# Side-chain replacements in an antibody Fv directed at the NrdR ATP-cone domain

The target is the ATP-cone domain of the transcriptional repressor NrdR from Deinococcus radiodurans. The site is a mostly helical surface where a hydrophobic patch adjoins a run of acidic residues.

Target sequence: LMVVKRSGVREAFNPDKLLRGLALASEKRPVEEAALRTFAYSFEDEVQGGEIPTEEIGRRAMTFLRPLDDVAYIRFASVYRDFDSLER

Starting Fv, heavy and light variable domains: VH: EVQLVQSGAEVKKPGASVKVSCKASGYLFRVYATHWVRQAPGQGLEWIGGINFIFGTTKYRQKFQGRVTMTADTSTSTVYMELSSLRSEDTAVYYCARVGIDEERATMIFGFDVWGQGTLVTVSS VL: DVQVTQSPSSLSASVGDRVTITCRSSQSALSSKGKNYLSWYLHKPGKAPQLLIYEASNRESGVPDRFSGSGSGTDFTLTISSLQPEDFATYYCMQSLGGYNTFGQGTKVEIK

Predicted starting complex, target first:
């Protein structure tokens, strides 16, 4: 699975990078680590087409976080809006 | 103890609807997807659909699209399957089942590791 | 639409026999991560199905080591190395693709 950045740069999808971003947004929040890990490590199996824009990864992560924790959701959304490389 | 407990047997007339419940216990309900499988008399296992809470998706086998609705109540850890416009060929045992997770890798195994006891739904005139 | 076909549809065997059941899918079960999302189940009348094998070859916890799975892509095999009395049942493979699941038609293993 290839990630396409706004700049047009392509890089391989890294589930550890996604997990680190989710974990940072969820720091000191009542969010099950098992849920974060399952989202990140199962993400590639959920995506079709071999390529995904960075923006779409961010949208799916926010959709995932919203029902889990409002604060984690807001923190993730804020970093996503400010930086193209939210997916570290 | 990890388990799924389903509601009791139902007898319905053609054209009616049935709603079967499946209560989960002993595990993190929102982490594991829950699916439904049925077996009609003399037939094999047939996948109906499922809810994946992690990705926020609900998927149905095409032949049930439009007749089946799967919902959940996270406060009671319960999944529901409603099948409408029942016909005699919908007579079956209906199972709910959990999609397992490889604990070491935290990845879905895409296989059903825990099953409910089954609910017989009989559709007859 | 994924089609999954098991072979044979039924077989008769004796306790101690080696039993081999095959599963063929019209579409590959091999993911981009190199995993085959193909699972095997045992089902007896009046009981819920039981997971035996996941990801083609991984034995579920508590499943005896006489059960083994192999294969990749579109062709898979379940082997029971020495059939026991409790193994007379119907066996199903199931392929997962894109969140959709398809069972094979089943293989009934009967006592000879």
């Amino acid at each position: 699975l290839m990630v396409v950045k706004r700049s047009g740069v392509r890089e391989a999808f890294n589930p550890d990078k996604l997990l680190r971003g989710l974990a940072l947004a969820s720091e000191k929040r009542p969010v099950e680590e098992a849920a974060l890990r399952t989202f990140a490590y199962s993400f590639e199996d959920e995506v079709q087409g071999g390529e995904i824009p960075t923006e779409e990864i961010g949208r799916r992560a926010m959709t995932f976080l919203r029902p889990l924790d409002d604060v984690a959701y807001i923190r993730f959304a804020s970093v996503y809006r400010d930086f193209d490389s939210l997916e570290r | 103890e990890v388990q799924l407990v389903q509601s009791g047997a139902e007898v319905k007339k053609p054209g009616a609807s049935v709603k079967v419940s499946c209560k989960a216990s002993g595990y993190l309900f929102r982490v594991y997807a829950t699916h439904w499988v049925r077996q009609a008399p003399g037939q094999g296992l047939e996948w109906i659909g499922g809810i994946n809470f992690i990705f926020g998706t609900t998927k149905y086998r095409q032949k049930f699209q439009g007749r089946v609705t799967m919902t959940a109540d996270t406060s009671t850890s319960t999944v529901y399957m409603e099948l409408s416009s029942l016909r005699s060929e919908d007579t079956a045992v209906y199972y709910c089942a959990r999609v397992g997770i490889d604990e070491e890798r935290a990845t879905m195994i895409f296989g059903f590791d825990v099953w409910g006891q089954g609910t017989l739904v009989t559709v007859s005139s | 639409d994924v089609q999954v076909t098991q072979s044979p549809s039924s077989l008769s065997a004796s306790v101690g026999d080696r039993v081999t059941i095959t599963c063929r899918s019209s579409q590959s079960a091999l993911s981009s991560k190199g995993k085959n999302y193909l699972s095997w189940y045992l089902h007896k009348p009046g009981k819920a199905p039981q997971l035996l094998i996941y990801e083609a070859s991984n034995r579920e916890s508590g499943v005896p080591d006489r059960f083994s799975g192999s294969g990749s892509g579109t062709d898979f095999t379940l082997t029971i190395s020495s059939l026991q009395p409790e193994d007379f049942a119907t066996y199903y493979c199931m392929q997962s693709l894109g969140g959709y699941n398809t069972f094979g038609q089943g293989t009934k293993v009967e006592i000879k």

All structures and binding outcomes described here are computed, and none was measured experimentally. Numbering is sequential along each chain rather than by an antibody scheme. Antibody residues are marked heavy or light, and unmarked residues belong to the target.

In the starting design, heavy I54 and heavy F55 of CDR-H2 cover the patch around F39, F43 and F64. CDR-H1 meets E32 and A35, CDR-H3 follows the helix from R37 to D45, and CDR-L1 reaches Y41, E44 and D45. Each step modifies the best design so far and is compared with it.

## Heavy F110Y

Replacing heavy F110 in CDR-H3 with tyrosine improves predicted binding. Both rings rest against D45, but the tyrosine also forms a hydrogen bond to E46, and light K33 gains closer contact with D45. The hydroxyl probably helps by giving an acidic neighbour a donor while preserving the ring's fit. The replacement is carried forward.

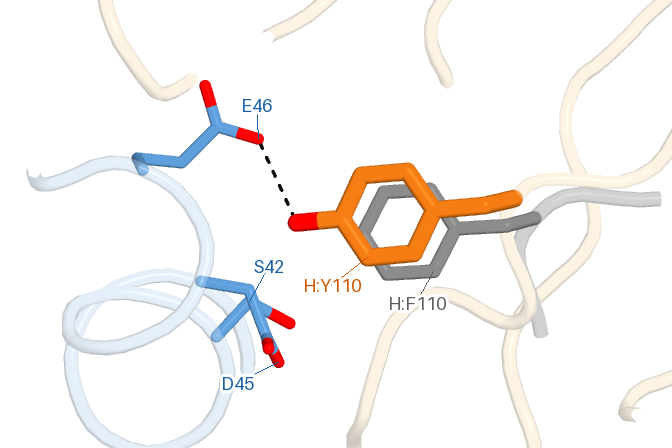
Heavy F110Y beside S42, D45 and E46, with the old side chain in gray, the new one in orange and target residues in blue. Each close-up shows one of several predicted models, with close polar atoms joined by dashes; the text follows the consensus of the predictions, so the two can differ.

## Heavy T107I

Heavy T107I, also in CDR-H3, reduces predicted binding. Threonine lies against Y41, whereas isoleucine only grazes Y41 and S42. The larger, fully nonpolar side chain appears to fit this spot less well, and threonine is retained.

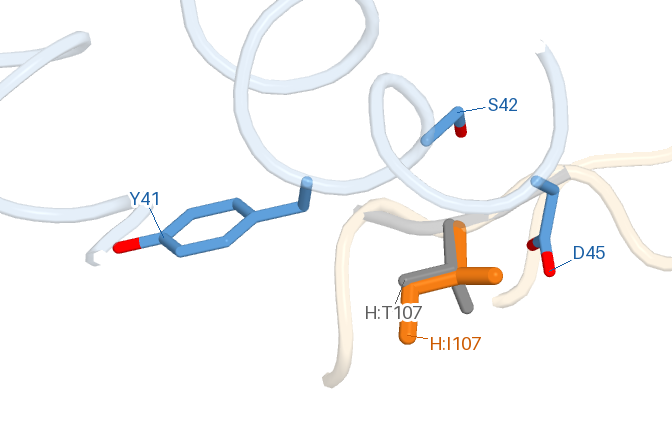
Heavy T107I with target residues Y41, S42 and D45.

## Light G98Q

With light G98Q in CDR-L3, predicted binding is essentially unchanged. Glycine scarcely reaches Q48, while glutamine lies against it and forms a hydrogen bond. Elsewhere, heavy R30 loses a hydrogen bond to the P67 backbone, which may offset the gain. The replacement is not kept.

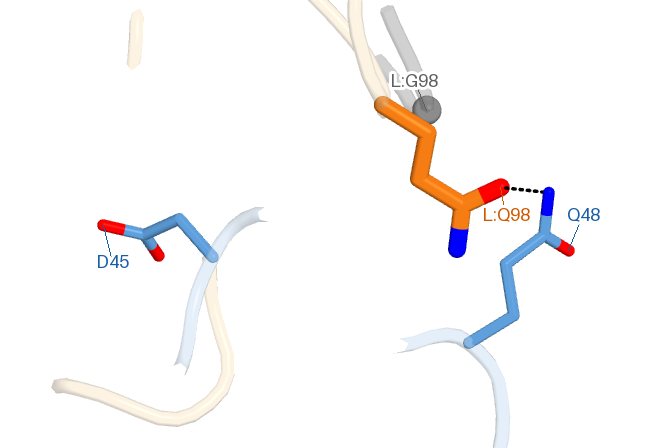
Light G98Q near target residues D45 and Q48.

## Heavy F55Q

Changing heavy F55 to glutamine greatly reduces predicted binding. The phenylalanine ring sits among F39, S42, F43 and E46, but the glutamine cannot be placed reliably, so its contacts are unknown. A flexible polar side chain is presumably a poor substitute for a ring on this partly aromatic surface. Phenylalanine stays.

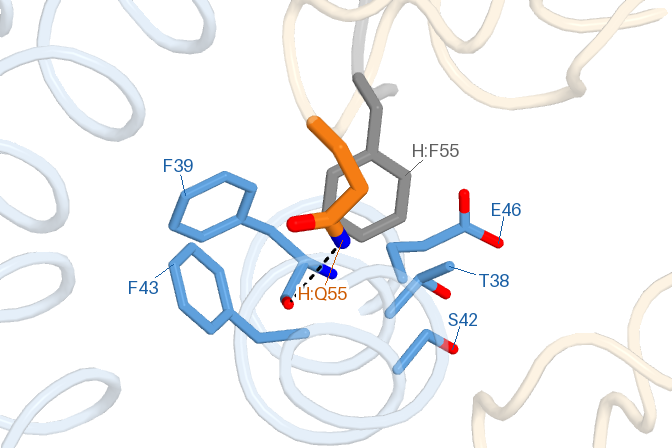
Heavy F55Q with target residues T38, F39, S42, F43 and E46.

## Heavy Y110N

Heavy Y110N sharply reduces predicted binding. Tyrosine leans on D45 and hydrogen-bonds to E46, whereas asparagine makes no lasting contact with the target. Packing also lapses between heavy M108 and S42, and between light K33 and D45. Asparagine can donate hydrogen bonds, so the likely deficit is the reach and surface of the ring. Tyrosine is retained.

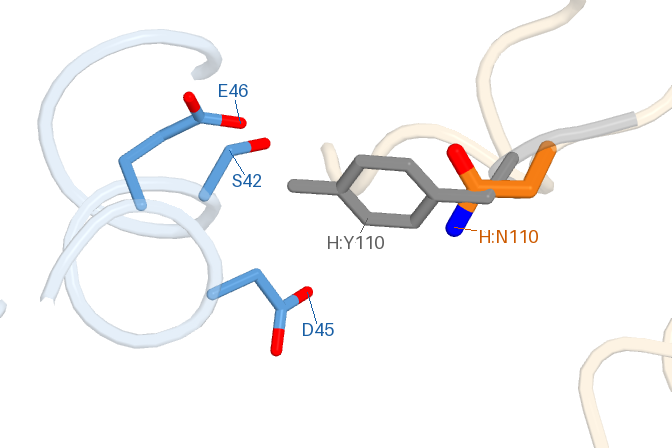
Heavy Y110N beside target residues S42, D45 and E46.

## Heavy R30L

Leucine in place of heavy R30, in CDR-H1, leaves predicted binding about the same. Arginine touches P67 and hydrogen-bonds to its backbone, while leucine has no consistent target partner. These contacts therefore seem to contribute little. The best design so far keeps arginine.

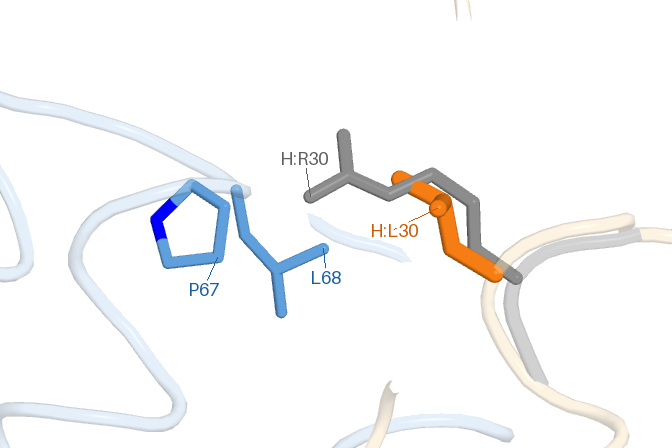
Heavy R30L near target residues P67 and L68.

## Heavy L28I and heavy F55L

Together, heavy L28I in CDR-H1 and heavy F55L in CDR-H2 greatly reduce predicted binding. Heavy I28 touches E32 as leucine did. Heavy L55 still meets F39 and E46 but loses the ring's contacts with S42 and F43. A new contact between heavy R30 and L68 and a salt bridge from heavy K59 to E46 do not make up the loss.

Removal of the ring is the likelier cause, in keeping with heavy F55Q, although this step does not separate the two replacements. Neither is kept.

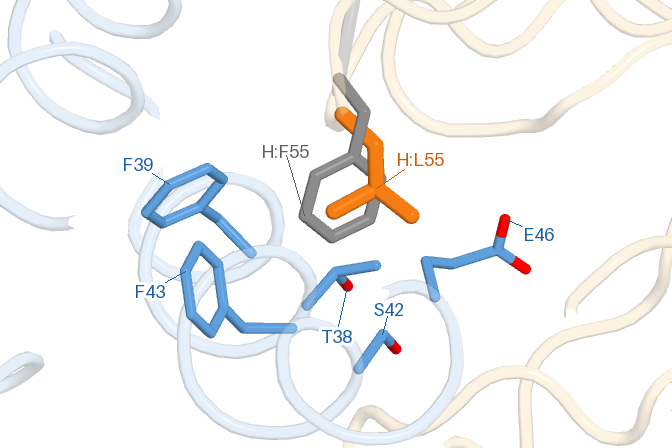
Heavy F55L with target residues T38, F39, S42, F43 and E46.

## Heavy A106L

When heavy A106 in CDR-H3 becomes leucine, predicted binding is reduced. Both residues lie against R37, so the contacts do not explain the difference. Alanine remains.

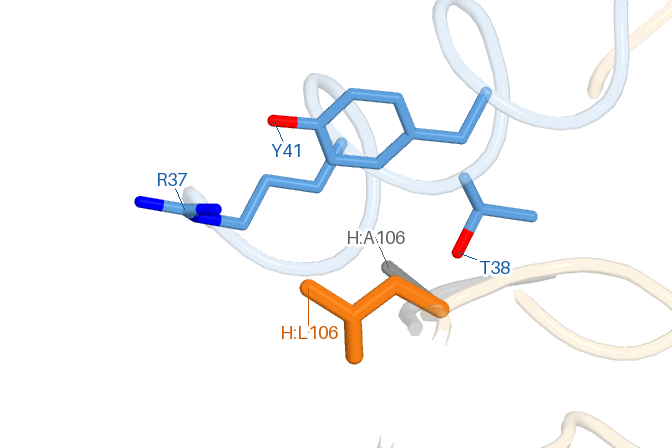
Heavy A106L beside target residues R37, T38 and Y41.

## Heavy I54L

Heavy I54L in CDR-H2 improves predicted binding. In the best design so far, isoleucine contacts A35, F39 and F64. Leucine keeps these and also reaches T38, recovering a contact seen in the starting design, although heavy R30 loses its hydrogen bond to the P67 backbone. The two side chains are equal in size, so moving the branch point probably gives a better fit to the hydrophobic patch. Leucine is carried forward.

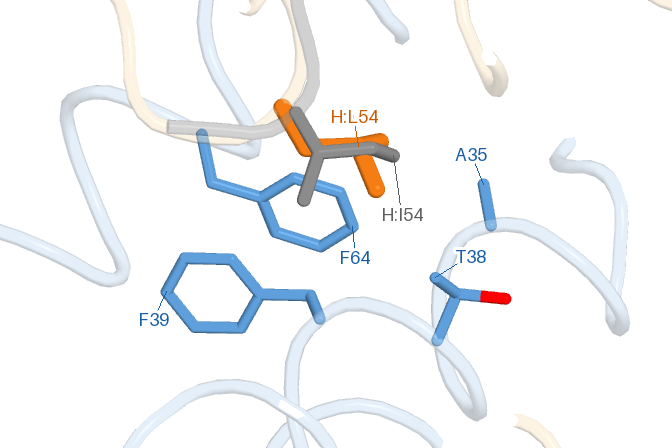
Heavy I54L with target residues A35, T38, F39 and F64.

## Light S31R and light Y37F

Combining light S31R and light Y37F, both in CDR-L1, improves predicted binding. Serine only brushes D45, whereas arginine hydrogen-bonds to the backbone of D45 and V47. Light F37 keeps the ring against D45 but gives up tyrosine's hydrogen bond to it. The nearby lysines also change partners: light K35 gains a salt bridge to D45, while light K33 loses its salt bridge and packing there, along with its hydrogen bond to the Y41 backbone.

A long, positively charged donor plausibly suits the backbone carbonyls at the end of this acidic helix, but neither replacement can be credited alone. Both are carried forward.

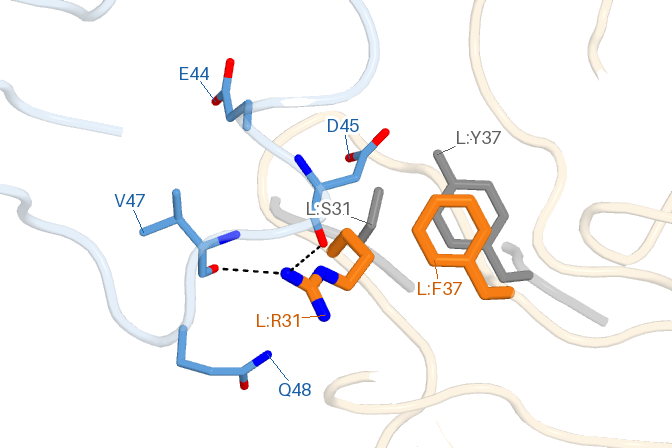
Light S31R and light Y37F with target residues E44, D45, V47 and Q48.

## Heavy Y32H

Heavy Y32H in CDR-H1 makes no appreciable difference to predicted binding. Neither ring holds a stable contact with the target, and a new contact between heavy V31 and T38 brings no evident benefit. Tyrosine stays.

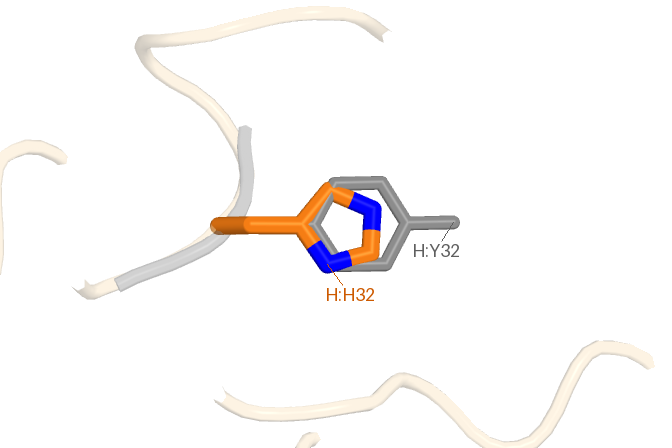
Heavy Y32H, with no target residue close enough to be drawn.

## Light K33S

After light K33S in CDR-L1, predicted binding is roughly unchanged. Lysine now lies along E44 and forms a salt bridge with it, while serine hydrogen-bonds to D45 instead. One polar interaction with the acidic stretch may simply stand in for another. Lysine is retained.

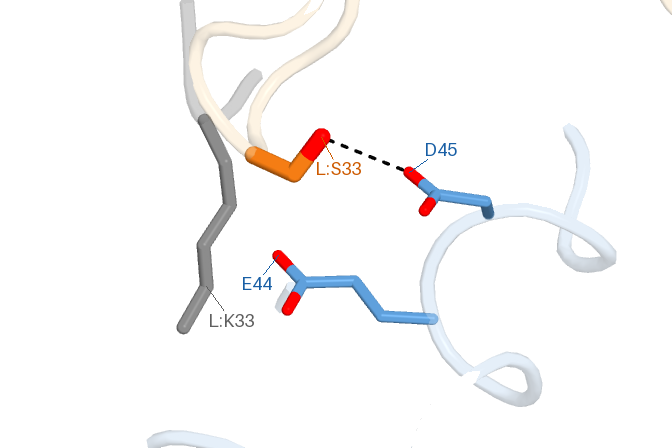
Light K33S beside target residues E44 and D45.

## Heavy M108F and light R31S

Pairing heavy M108F in CDR-H3 with the reversion light R31S leaves predicted binding much as it was. Heavy F108 preserves methionine's contact with S42 and the hydrogen bond from its own backbone to that residue, but touches T38 in place of E46. Light S31 has no persistent contact, so arginine's bonds to the D45 and V47 backbone are lost.

The replacements may both be nearly neutral, or their effects may cancel. The separate value of light R31 thus remains uncertain, and neither change is adopted.

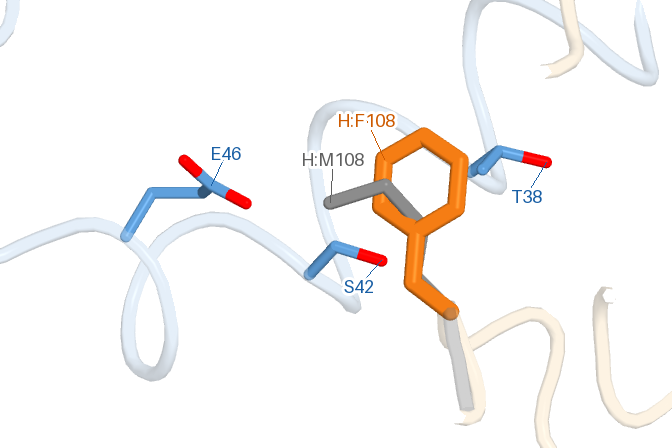
Heavy M108F with target residues T38, S42 and E46.

## Heavy A106M

With heavy A106M, predicted binding is effectively unchanged. Alanine at this stage touches R37 and Y41, while methionine touches A34 and R37. Size alone is therefore unlikely to explain the earlier result with leucine. An unbranched chain may adapt more easily, though the surrounding design also differs between the two steps. Alanine is kept.

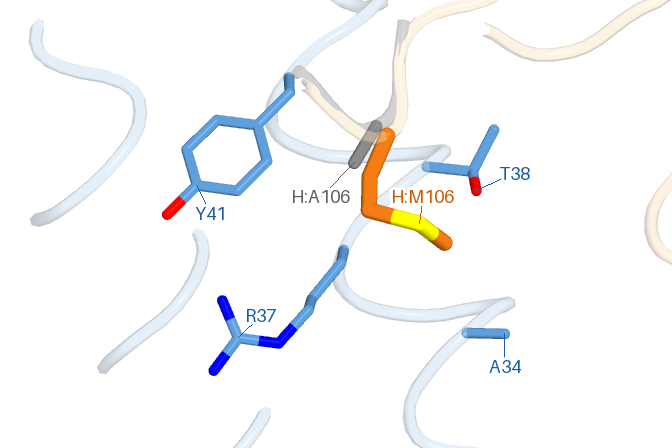
Heavy A106M with target residues A34, R37, T38 and Y41.

## Light G98D

Aspartate in place of light G98 has little effect on predicted binding. It settles against Q48, which glycine hardly reaches. As with glutamine, added contact from this CDR-L3 position seems to offer no net advantage, and glycine remains.

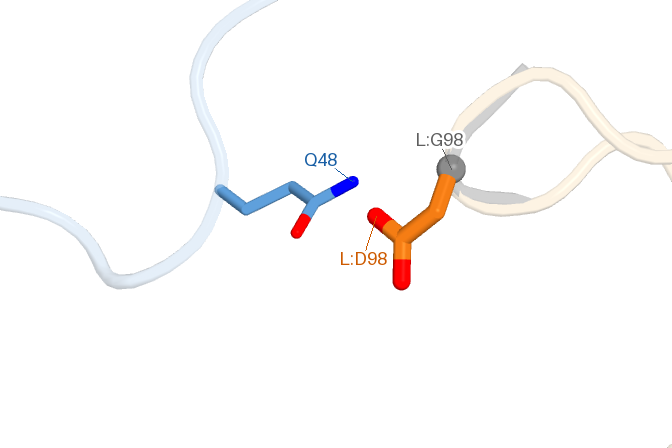
Light G98D beside target residue Q48.

## The resulting design

The best design overall carries heavy I54L, heavy F110Y, light S31R and light Y37F. Its predicted binding is greatly improved over the start, and its interface is modelled with confidence.

Final Fv: VH: EVQLVQSGAEVKKPGASVKVSCKASGYLFRVYATHWVRQAPGQGLEWIGGINFLFGTTKYRQKFQGRVTMTADTSTSTVYMELSSLRSEDTAVYYCARVGIDEERATMIYGFDVWGQGTLVTVSS VL: DVQVTQSPSSLSASVGDRVTITCRSSQSALRSKGKNFLSWYLHKPGKAPQLLIYEASNRESGVPDRFSGSGSGTDFTLTISSLQPEDFATYYCMQSLGGYNTFGQGTKVEIK

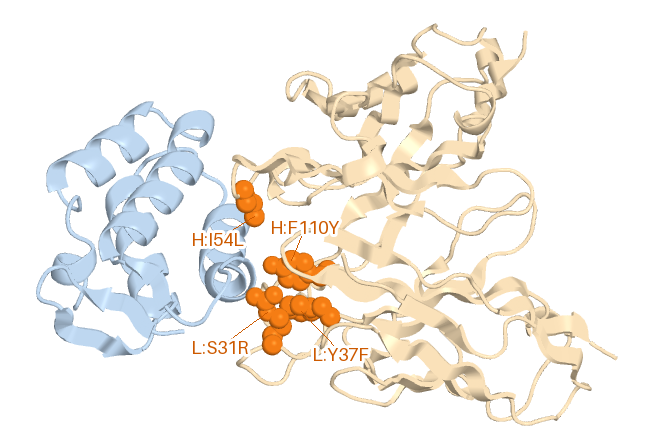
The whole final complex, with the target in pale blue, the antibody in pale orange and side chains that differ from the start as orange spheres.

## What this target wants from a binder

The predictions favor well-fitted nonpolar side chains on the hydrophobic patch: leucine at heavy 54 against A35, T38, F39 and F64, and phenylalanine at heavy 55 spanning F39, S42, F43 and E46. At heavy 110 they favor tyrosine, which lays a ring against D45 and offers a hydroxyl to E46. Along the same acidic stretch, light R31 and light F37 are favored as a pair, in a loop whose lysines form salt bridges to E44 and D45.

Heavy 30, heavy 32, light 33 and light 98 tolerate the replacements tried, so gaining or losing a contact does not necessarily shift predicted binding. The predictions argue most strongly against giving up the ring at heavy 55 or heavy 110. They also disfavor larger branched hydrophobic residues beside R37 and Y41, where alanine suffices at heavy 106 and threonine is preferred to isoleucine at heavy 107.